# Side-chain swaps in a nanobody against a Sphingomonas RelE/ParE family toxin

The site posed a problem of mixed chemistry. Nonpolar side chains on a helix and its adjoining loop lay among charged groups, most of them positive, with a strand of the target close by. A binder had to cover the nonpolar surface while leaving the charges and backbone polar groups either paired or open to water. The target was a RelE/ParE family toxin from a Sphingomonas type II toxin-antitoxin system, and the binder was a 125-residue nanobody.

Target sequence: MRLVFSRPAANDLREIDHWIAHDNPSRAATFVRELRSACRDLLAFPKAYPVDPRYLPIEIHRRSHGRYVIFYRIGQDRLTIIGIVHSARDSGTILAPRLA

Starting nanobody: QVQLQESGGGLVQAGGSLRLSCAASGGIGSNYMMGWFRQAPGKEREFVAASSWSGGTTYYADSVRGRFTISRDNAKNTVYLEMNSLKPEDTAVYYCAATNLYLDAEGDWYSKHFWGQGTQVTVSS

The two are predicted to dock like this:
Amino acid sequence: MRLVFSRPAANDLREIDHWIAHDNPSRAATFVRELRSACRDLLAFPKAYPVDPRYLPIEIHRRSHGRYVIFYRIGQDRLTIIGIVHSARDSGTILAPRLA
Amino acid sequence: QVQLQESGGGLVQAGGSLRLSCAASGGIGSNYMMGWFRQAPGKEREFVAASSWSGGTTYYADSVRGRFTISRDNAKNTVYLEMNSLKPEDTAVYYCAATNLYLDAEGDWYSKHFWGQGTQVTVSS
Repeated sequence: MRLVFSRPAANDLREIDHWIAHDNPSRAATFVRELRSACRDLLAFPKAYPVDPRYLPIEIHRRSHGRYVIFYRIGQDRLTIIGIVHSARDSGTILAPRLA
Repeated sequence: QVQLQESGGGLVQAGGSLRLSCAASGGIGSNYMMGWFRQAPGKEREFVAASSWSGGTTYYADSVRGRFTISRDNAKNTVYLEMNSLKPEDTAVYYCAATNLYLDAEGDWYSKHFWGQGTQVTVSS
């Protein structure tokens, strides 16, 4: 199974990096590495984290990392990161256009 | 090349305990993650518990959290599942799983999963 970042998810990581780096560049680097490692680790046991019922019948899994939530989809040969969203934001509004 | 051998399954009464073992051999590296899955008749295989190779991070399905404990013995390349307060709903074939993570030449991550033959756990009421 291969790990894939969607274009919007890759952009989410760049935005998180830039947001944190304004105040703390060294923490931005370490936190983005933590997020990437958390995404990589999903490949080990993809079904270990729950399905978010808000997106049914599309099965979107979620994993928390700090104040961010990683949303991903399990395909036949690919685990696709759909988004990485701060928990204070409305992920439903953010993710809906990515799922169309 | 990687071989996983489960043991410790059996019949137990509700409220009882069992300890499953899984020994890994053949081509395992230091970077294998190990865990347990189970499959009841007519159901999909579901995640139960996992441990990182270092043993620093453990994962549990909500249905078993607080009742099951995963542990490991790195010297023996063995992972254990201690199952307490067993319920009839825990009846299943339990599979040991190992996952290795790889980085390809393009810098993309991928995984390979290895499975044991399974061990039957039956919980009577």

All structures were computer models, and all effects on binding were predicted from them rather than measured. Residues were numbered sequentially along each chain, not by an antibody scheme.

In the starting model, the nanobody's CDR3 loop paired its backbone with the target's first strand, Trp109 with target Leu3 and Ser111 with target Met1. Binder Asp104 and Tyr110 engaged target Arg2, while binder Thr99, Leu101, Ser111 and His113 met the target helix at Arg40, Leu43 and Ala44. Residues from CDR1, CDR2 and the framework covered target Phe45, Ala48 and Tyr49. Each step was made from, and compared with, the best design up to that point, called the parent.

Step 1. Incorporating Y59N in CDR2 and H113Y in CDR3 was predicted to leave affinity about the same. Binder Tyr59 had rested against target Tyr49, whereas the smaller asparagine only grazed Ala48 and Tyr49. Binder His113 had hydrogen-bonded to the backbone of target Ala44; the tyrosine bonded to that of Leu43 instead and lay against Ala44. Binder Thr99 also lost its bond to the Ala44 backbone. Gains and losses may have cancelled, and the parent was kept.

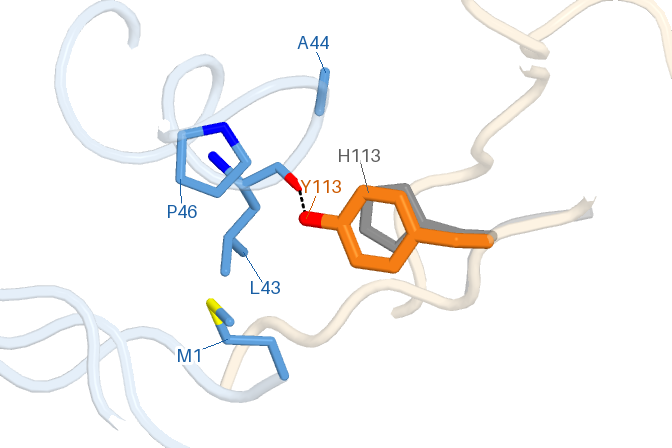
H113Y near target Met1, Leu43, Ala44 and Pro46, with the old side chain in gray, the new one in orange and target residues in blue. These views use one predicted model apiece and draw its polar contacts as dashes; the description keeps to bonds found in a majority of the models.

Step 2. For the variant with L101I and S111K, both in CDR3, the modelled interface bound far worse. In the parent, Leu101 touched target Arg40 and Leu43, and Ser111 sat against Leu43 and hydrogen-bonded to its backbone. The variant could not be placed reliably on the target, so its contacts were unknown. A long, charged lysine plausibly did not fit where the serine had, although this step could not separate the swaps. Both were dropped.

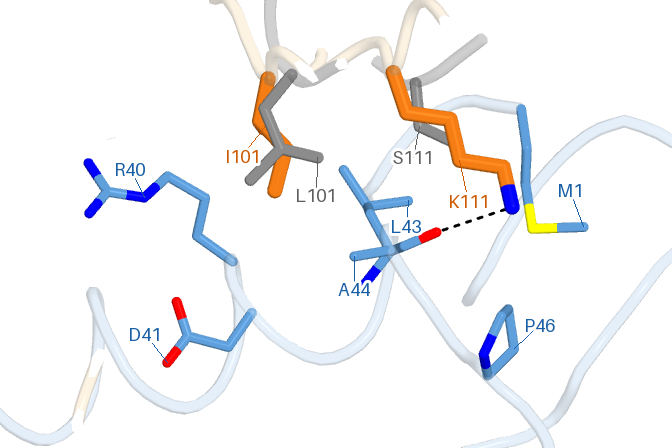
S111K and L101I beside target Met1, Arg40, Asp41, Leu43, Ala44 and Pro46.

Step 3. The computed result for Y59F with S111Y was a probable large loss of affinity, and the parent stood. No dependable binding geometry emerged. Phenylalanine preserved the ring that had met target Tyr49, whereas tyrosine at binder position 111 put a bulky ring where serine had fitted beside target Met1 and Leu43. The latter swap was the likelier cause, on chemical grounds alone.

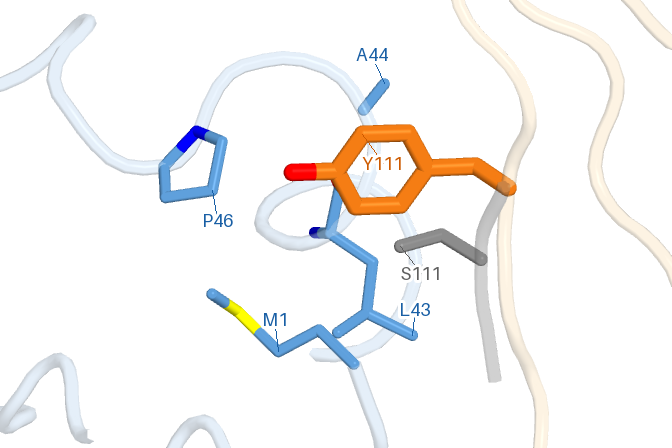
S111Y with target Met1, Leu43, Ala44 and Pro46.

Step 4. Introducing Y110S in CDR3 reduced predicted affinity. The tyrosine had lain against target Arg2, while serine made only glancing contact with Met1, Arg2 and Leu43. Binder Glu106 and Asp108 gained salt bridges to Arg2, and Asp108 also settled against it. In this parent, the new charge pairs apparently did not make up for losing an aromatic face beside the arginine. The swap was not kept.

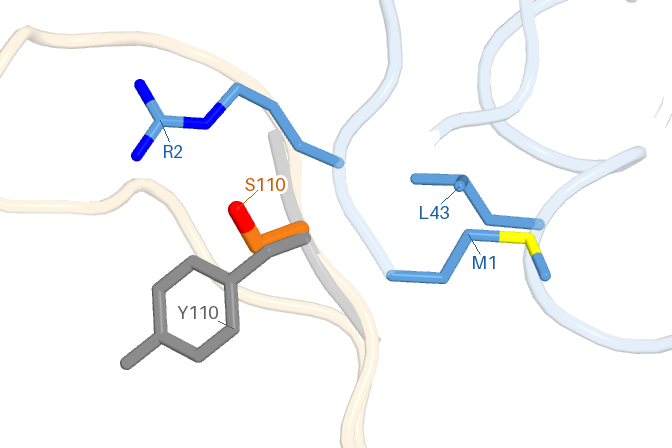
Y110S with target Met1, Arg2 and Leu43.

Step 5. The S111E variant was predicted to bind far worse and was discarded. Serine had linked CDR3 to the backbones of target Met1 and Leu43; with glutamate, the nanobody had no well-defined position. This single swap showed that position 111 was sensitive in its own right. A larger, charged group was probably hard to accommodate there, and a carboxylate could not donate a hydrogen bond as a hydroxyl could.

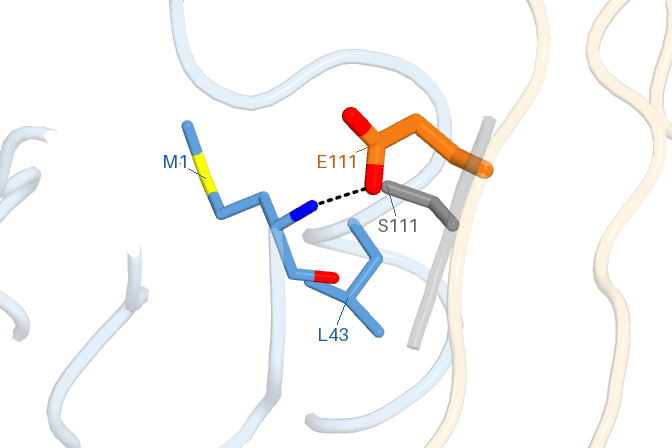
S111E next to target Met1 and Leu43.

Step 6. For M33F in CDR1, the models indicated a probable gain in affinity. Methionine had contacted target Ala44 and Phe45, and phenylalanine kept both while extending to Asp41. Binder Ser111 also gained a further hydrogen bond to the backbone of target Met1. The broad, rigid ring probably covered the end of the helix better than the flexible methionine. This variant became the parent.

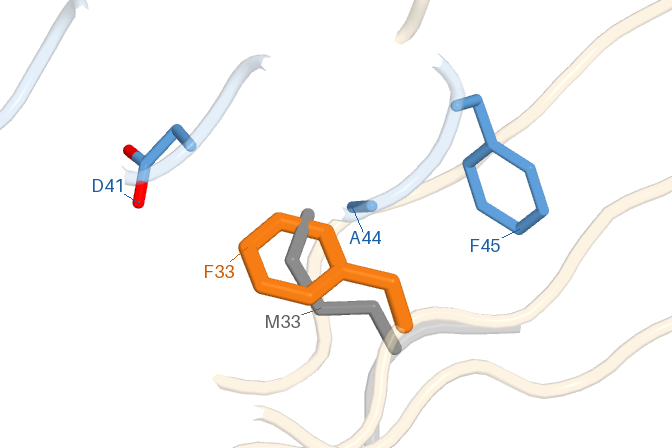
M33F with target Asp41, Ala44 and Phe45.

Step 7. Incorporating F33V and L101Q was predicted to reduce affinity sharply, and neither was retained. Binder Phe33 had covered target Asp41, Ala44 and Phe45, and binder Leu101 had met Arg40 and Leu43. The variant gave no trustworthy model of the complex. Shrinking one side chain and making the other polar probably weakened the nonpolar cover over the helix, but their separate shares were unknown.

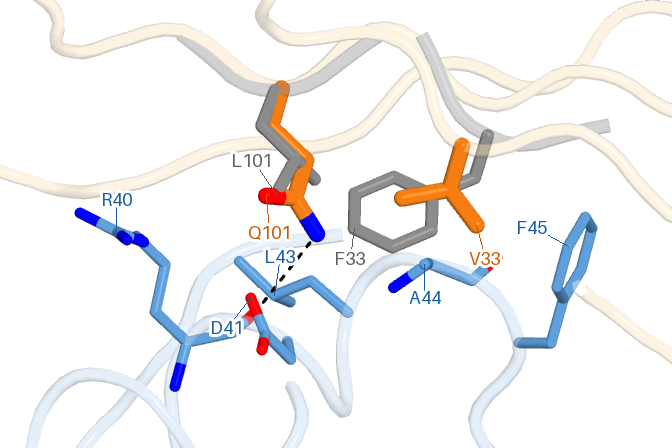
L101Q and F33V with target Arg40, Asp41, Leu43, Ala44 and Phe45.

Step 8. With T99I and D108V in CDR3, the modelled interface bound better. Binder Ile99 stayed against target Ala44 but gave up threonine's hydrogen bond to its backbone. Binder Val108 lay against target Arg2, which the aspartate had hardly reached. Elsewhere, framework Glu44 gained a salt bridge to target Lys47, binder Tyr59 moved from target Tyr49 to Phe45, and Ser111 lost its added bond to target Met1. Nonpolar contact may have outweighed the lost bonds, though neither swap could be credited alone. Both were carried forward.

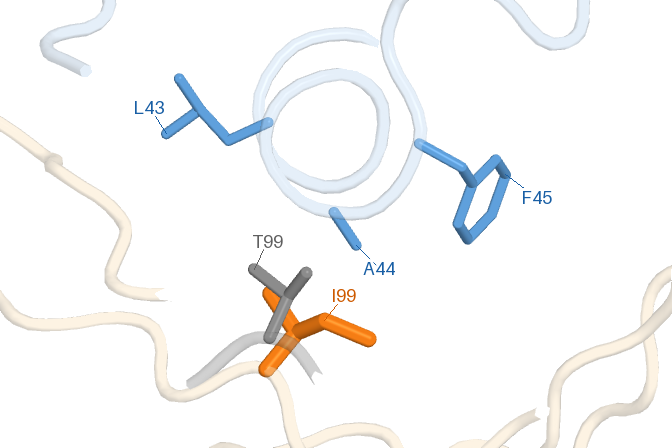
T99I beside target Leu43, Ala44 and Phe45.

Step 9. The prediction for W109I with S111E was a probable large loss of affinity, so the parent was unchanged. Besides its backbone pairing, binder Trp109 had rested on target Leu3 and Arg40, next to the Ser111 contacts with target Met1 and Leu43. The variant's placement was too uncertain to interpret. Because S111E alone had caused a large loss in step 5, this result said little about isoleucine at position 109.

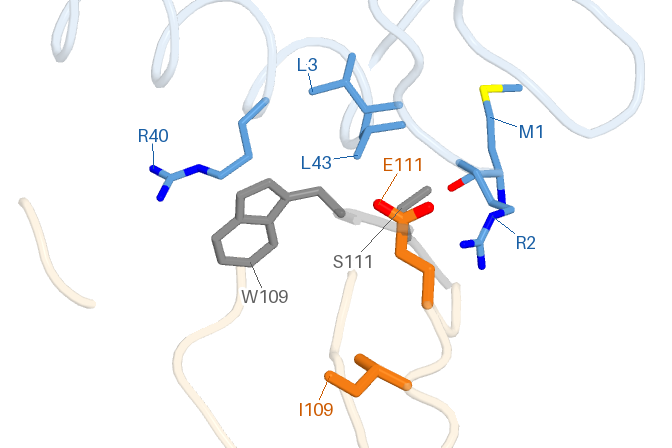
W109I and S111E, with the variant laid onto the earlier design's pose, near target Met1, Arg2, Leu3, Arg40 and Leu43.

Step 10. Introducing Y59D lowered predicted affinity. In this parent, Tyr59 hydrogen-bonded to target Asp41 and leaned on Phe45. Aspartate instead touched and hydrogen-bonded to target Tyr49 and formed a salt bridge with Arg63. These contacts apparently did not repay the loss of the tyrosine's, perhaps because a carboxylate is costly to withdraw from water. Tyr59 was retained.

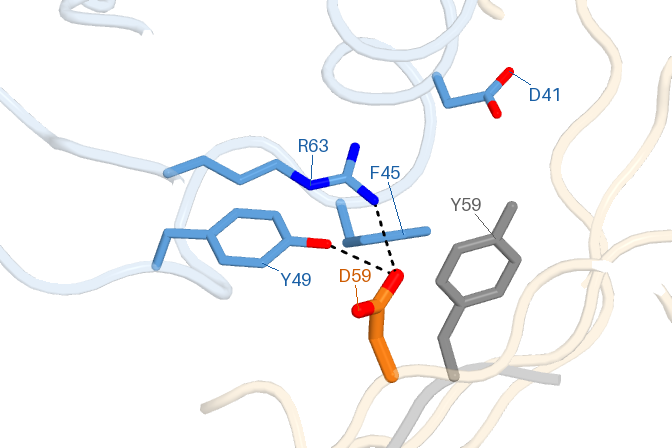
Y59D among target Asp41, Phe45, Tyr49 and Arg63.

Step 11. The variant carrying I99L and D104E in CDR3 was computed to bind far worse and was set aside. Binder Ile99 had contacted target Ala44, and binder Asp104 had formed a salt bridge with target Arg2. Both swaps preserved chemical class, which suggested a sensitivity to branching or length. With no reliable structure for the variant, the cause remained unresolved.

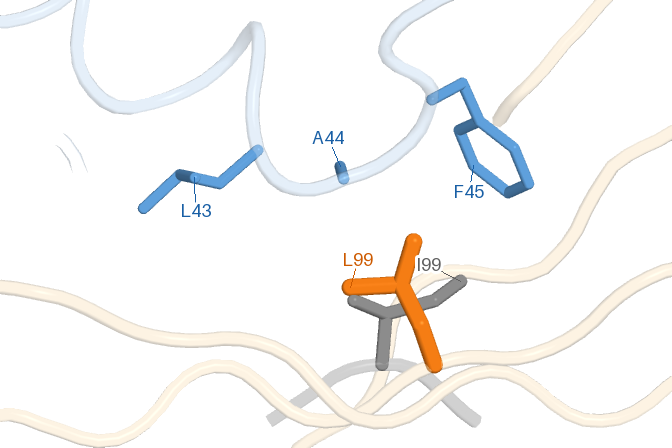
I99L with target Leu43, Ala44 and Phe45.

Step 12. For S52R in CDR2 with L101I, the models pointed to a likely gain in affinity. Binder Ser52 had made no consistent contact, whereas arginine reached target Asp41 to form a salt bridge, despite approaching the similarly positive Arg40. Binder Ile101 kept leucine's contacts with target Arg40 and Leu43 and added Ala44. Either swap could have helped, and both entered the parent. The tolerance of L101I here also implicated S111K in the loss at step 2.

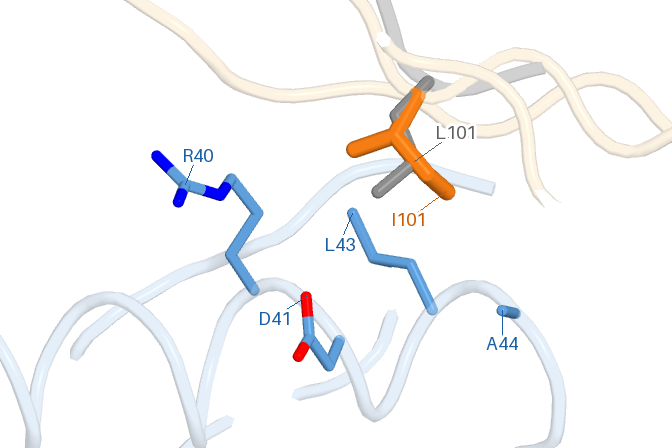
L101I with target Arg40, Asp41, Leu43 and Ala44.

Step 13. Incorporating I99L and I101V greatly reduced predicted affinity, and both isoleucines stayed. Binder Leu99 still touched target Ala44, while the shorter Val101 kept target Leu43 and Ala44 but lost Arg40. These modest changes did not explain the size of the loss. Leucine at position 99 had now appeared in two large losses, making its shape suspect, although it had not been tested alone.

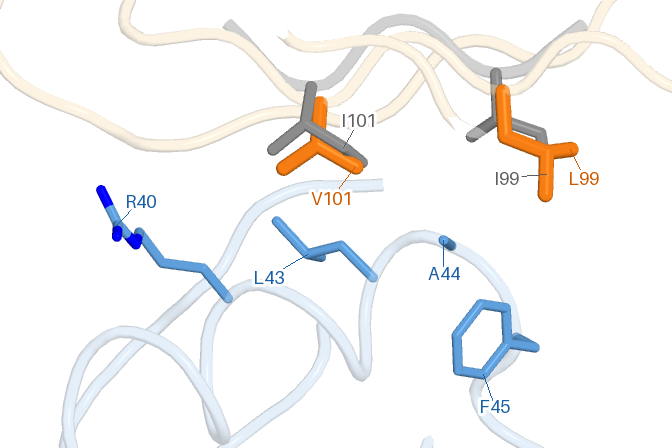
I101V and I99L near target Arg40, Leu43, Ala44 and Phe45.

Step 14. For the I99A and Y110S variant, the modelled interface bound about as well as that of the parent, which was kept. Binder Ser110 again only brushed target Arg2, while Ala99 contacted both target Ala44 and Phe45. Binder Phe37 and Ala97 gained contact with Phe45, and Ile101 with target Asp41. Binder Glu44 lost its salt bridge to target Lys47, and Tyr59 its hold on Asp41 and Phe45. Since Y110S alone had been unfavorable in an earlier parent, the small alanine may have allowed a compensating rearrangement.

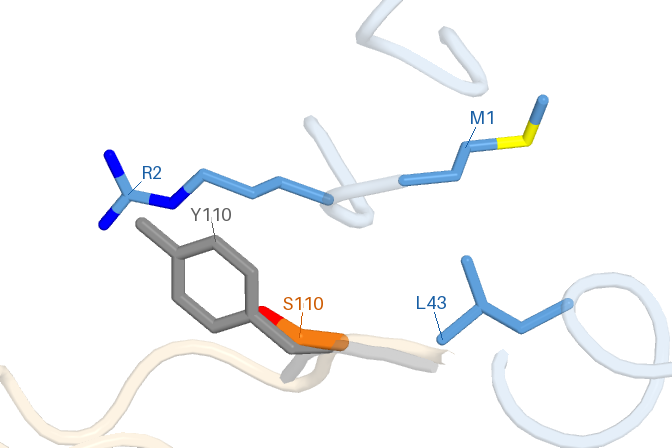
Y110S beside target Met1, Arg2 and Leu43.

Step 15. The computed outcome for R52Y was a probable loss of affinity. Tyrosine found no lasting partner, so the salt bridge to target Asp41 disappeared, and binder Ile101 lost contact with target Ala44. This single swap suggested that the arginine's pairing with Asp41 outweighed any repulsion from target Arg40. Arg52 remained in the parent.

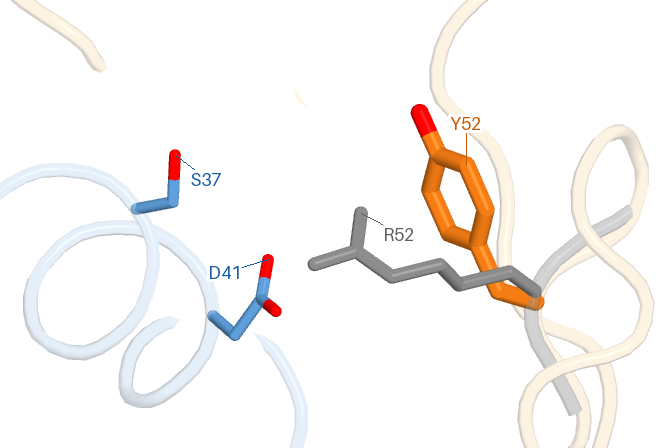
R52Y with target Ser37 and Asp41.

Step 16. Introducing S111T was predicted to reduce affinity steeply, and the swap was rejected. Threonine preserved the backbone pairing with target Met1 and still touched Leu43, but lost the hydrogen bond to the Leu43 backbone. Binder Ile101 and His113 also ceased to rest against target Ala44. A hydroxyl alone was thus insufficient; the added methyl probably misdirected it and nudged CDR3 away from the helix.

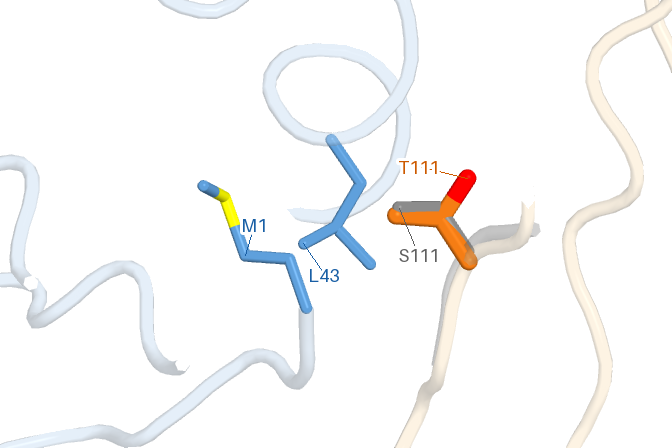
S111T with target Met1 and Leu43.

The best design overall came from step 12 and carried M33F, S52R, T99I, L101I and D108V. It was predicted to bind far better than the starting nanobody, and its interface was modelled with confidence.

Final nanobody: QVQLQESGGGLVQAGGSLRLSCAASGGIGSNYFMGWFRQAPGKEREFVAASRWSGGTTYYADSVRGRFTISRDNAKNTVYLEMNSLKPEDTAVYYCAAINIYLDAEGVWYSKHFWGQGTQVTVSS

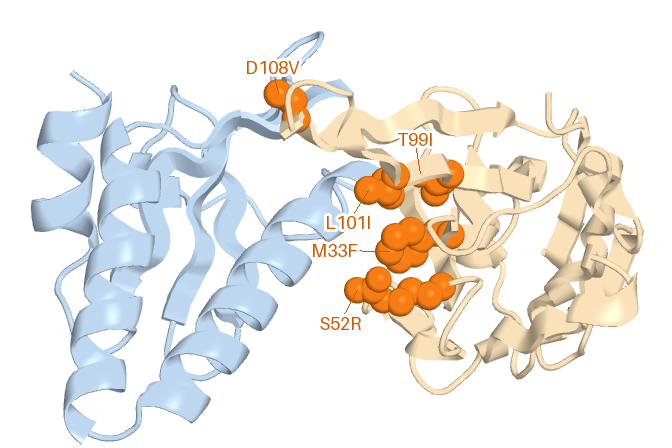
The whole final complex, with the target in pale blue, the binder in pale orange and side chains that differ from the start as orange spheres.

Taken together, the predictions favored a binder that paired its backbone with the target's first strand at positions 109 and 111 and kept a small serine at 111 to bond with the backbone of target Leu43. Over target Arg40 to Phe45, they favored nonpolar cover from phenylalanine at binder position 33 and isoleucines at 99 and 101, although each isoleucine arrived with another swap. Target Asp41 was best served by a long positive side chain at 52 and a tyrosine at 59, and target Arg2 by an aromatic ring at 110, with valine at 108 a possible contributor. The predictions argued against anything larger than serine at 111 and, less directly, against leucine at 99, a small residue at 33, and a shorter or polar one at 101. They also disfavored giving up a well-placed aromatic ring in exchange for new salt bridges.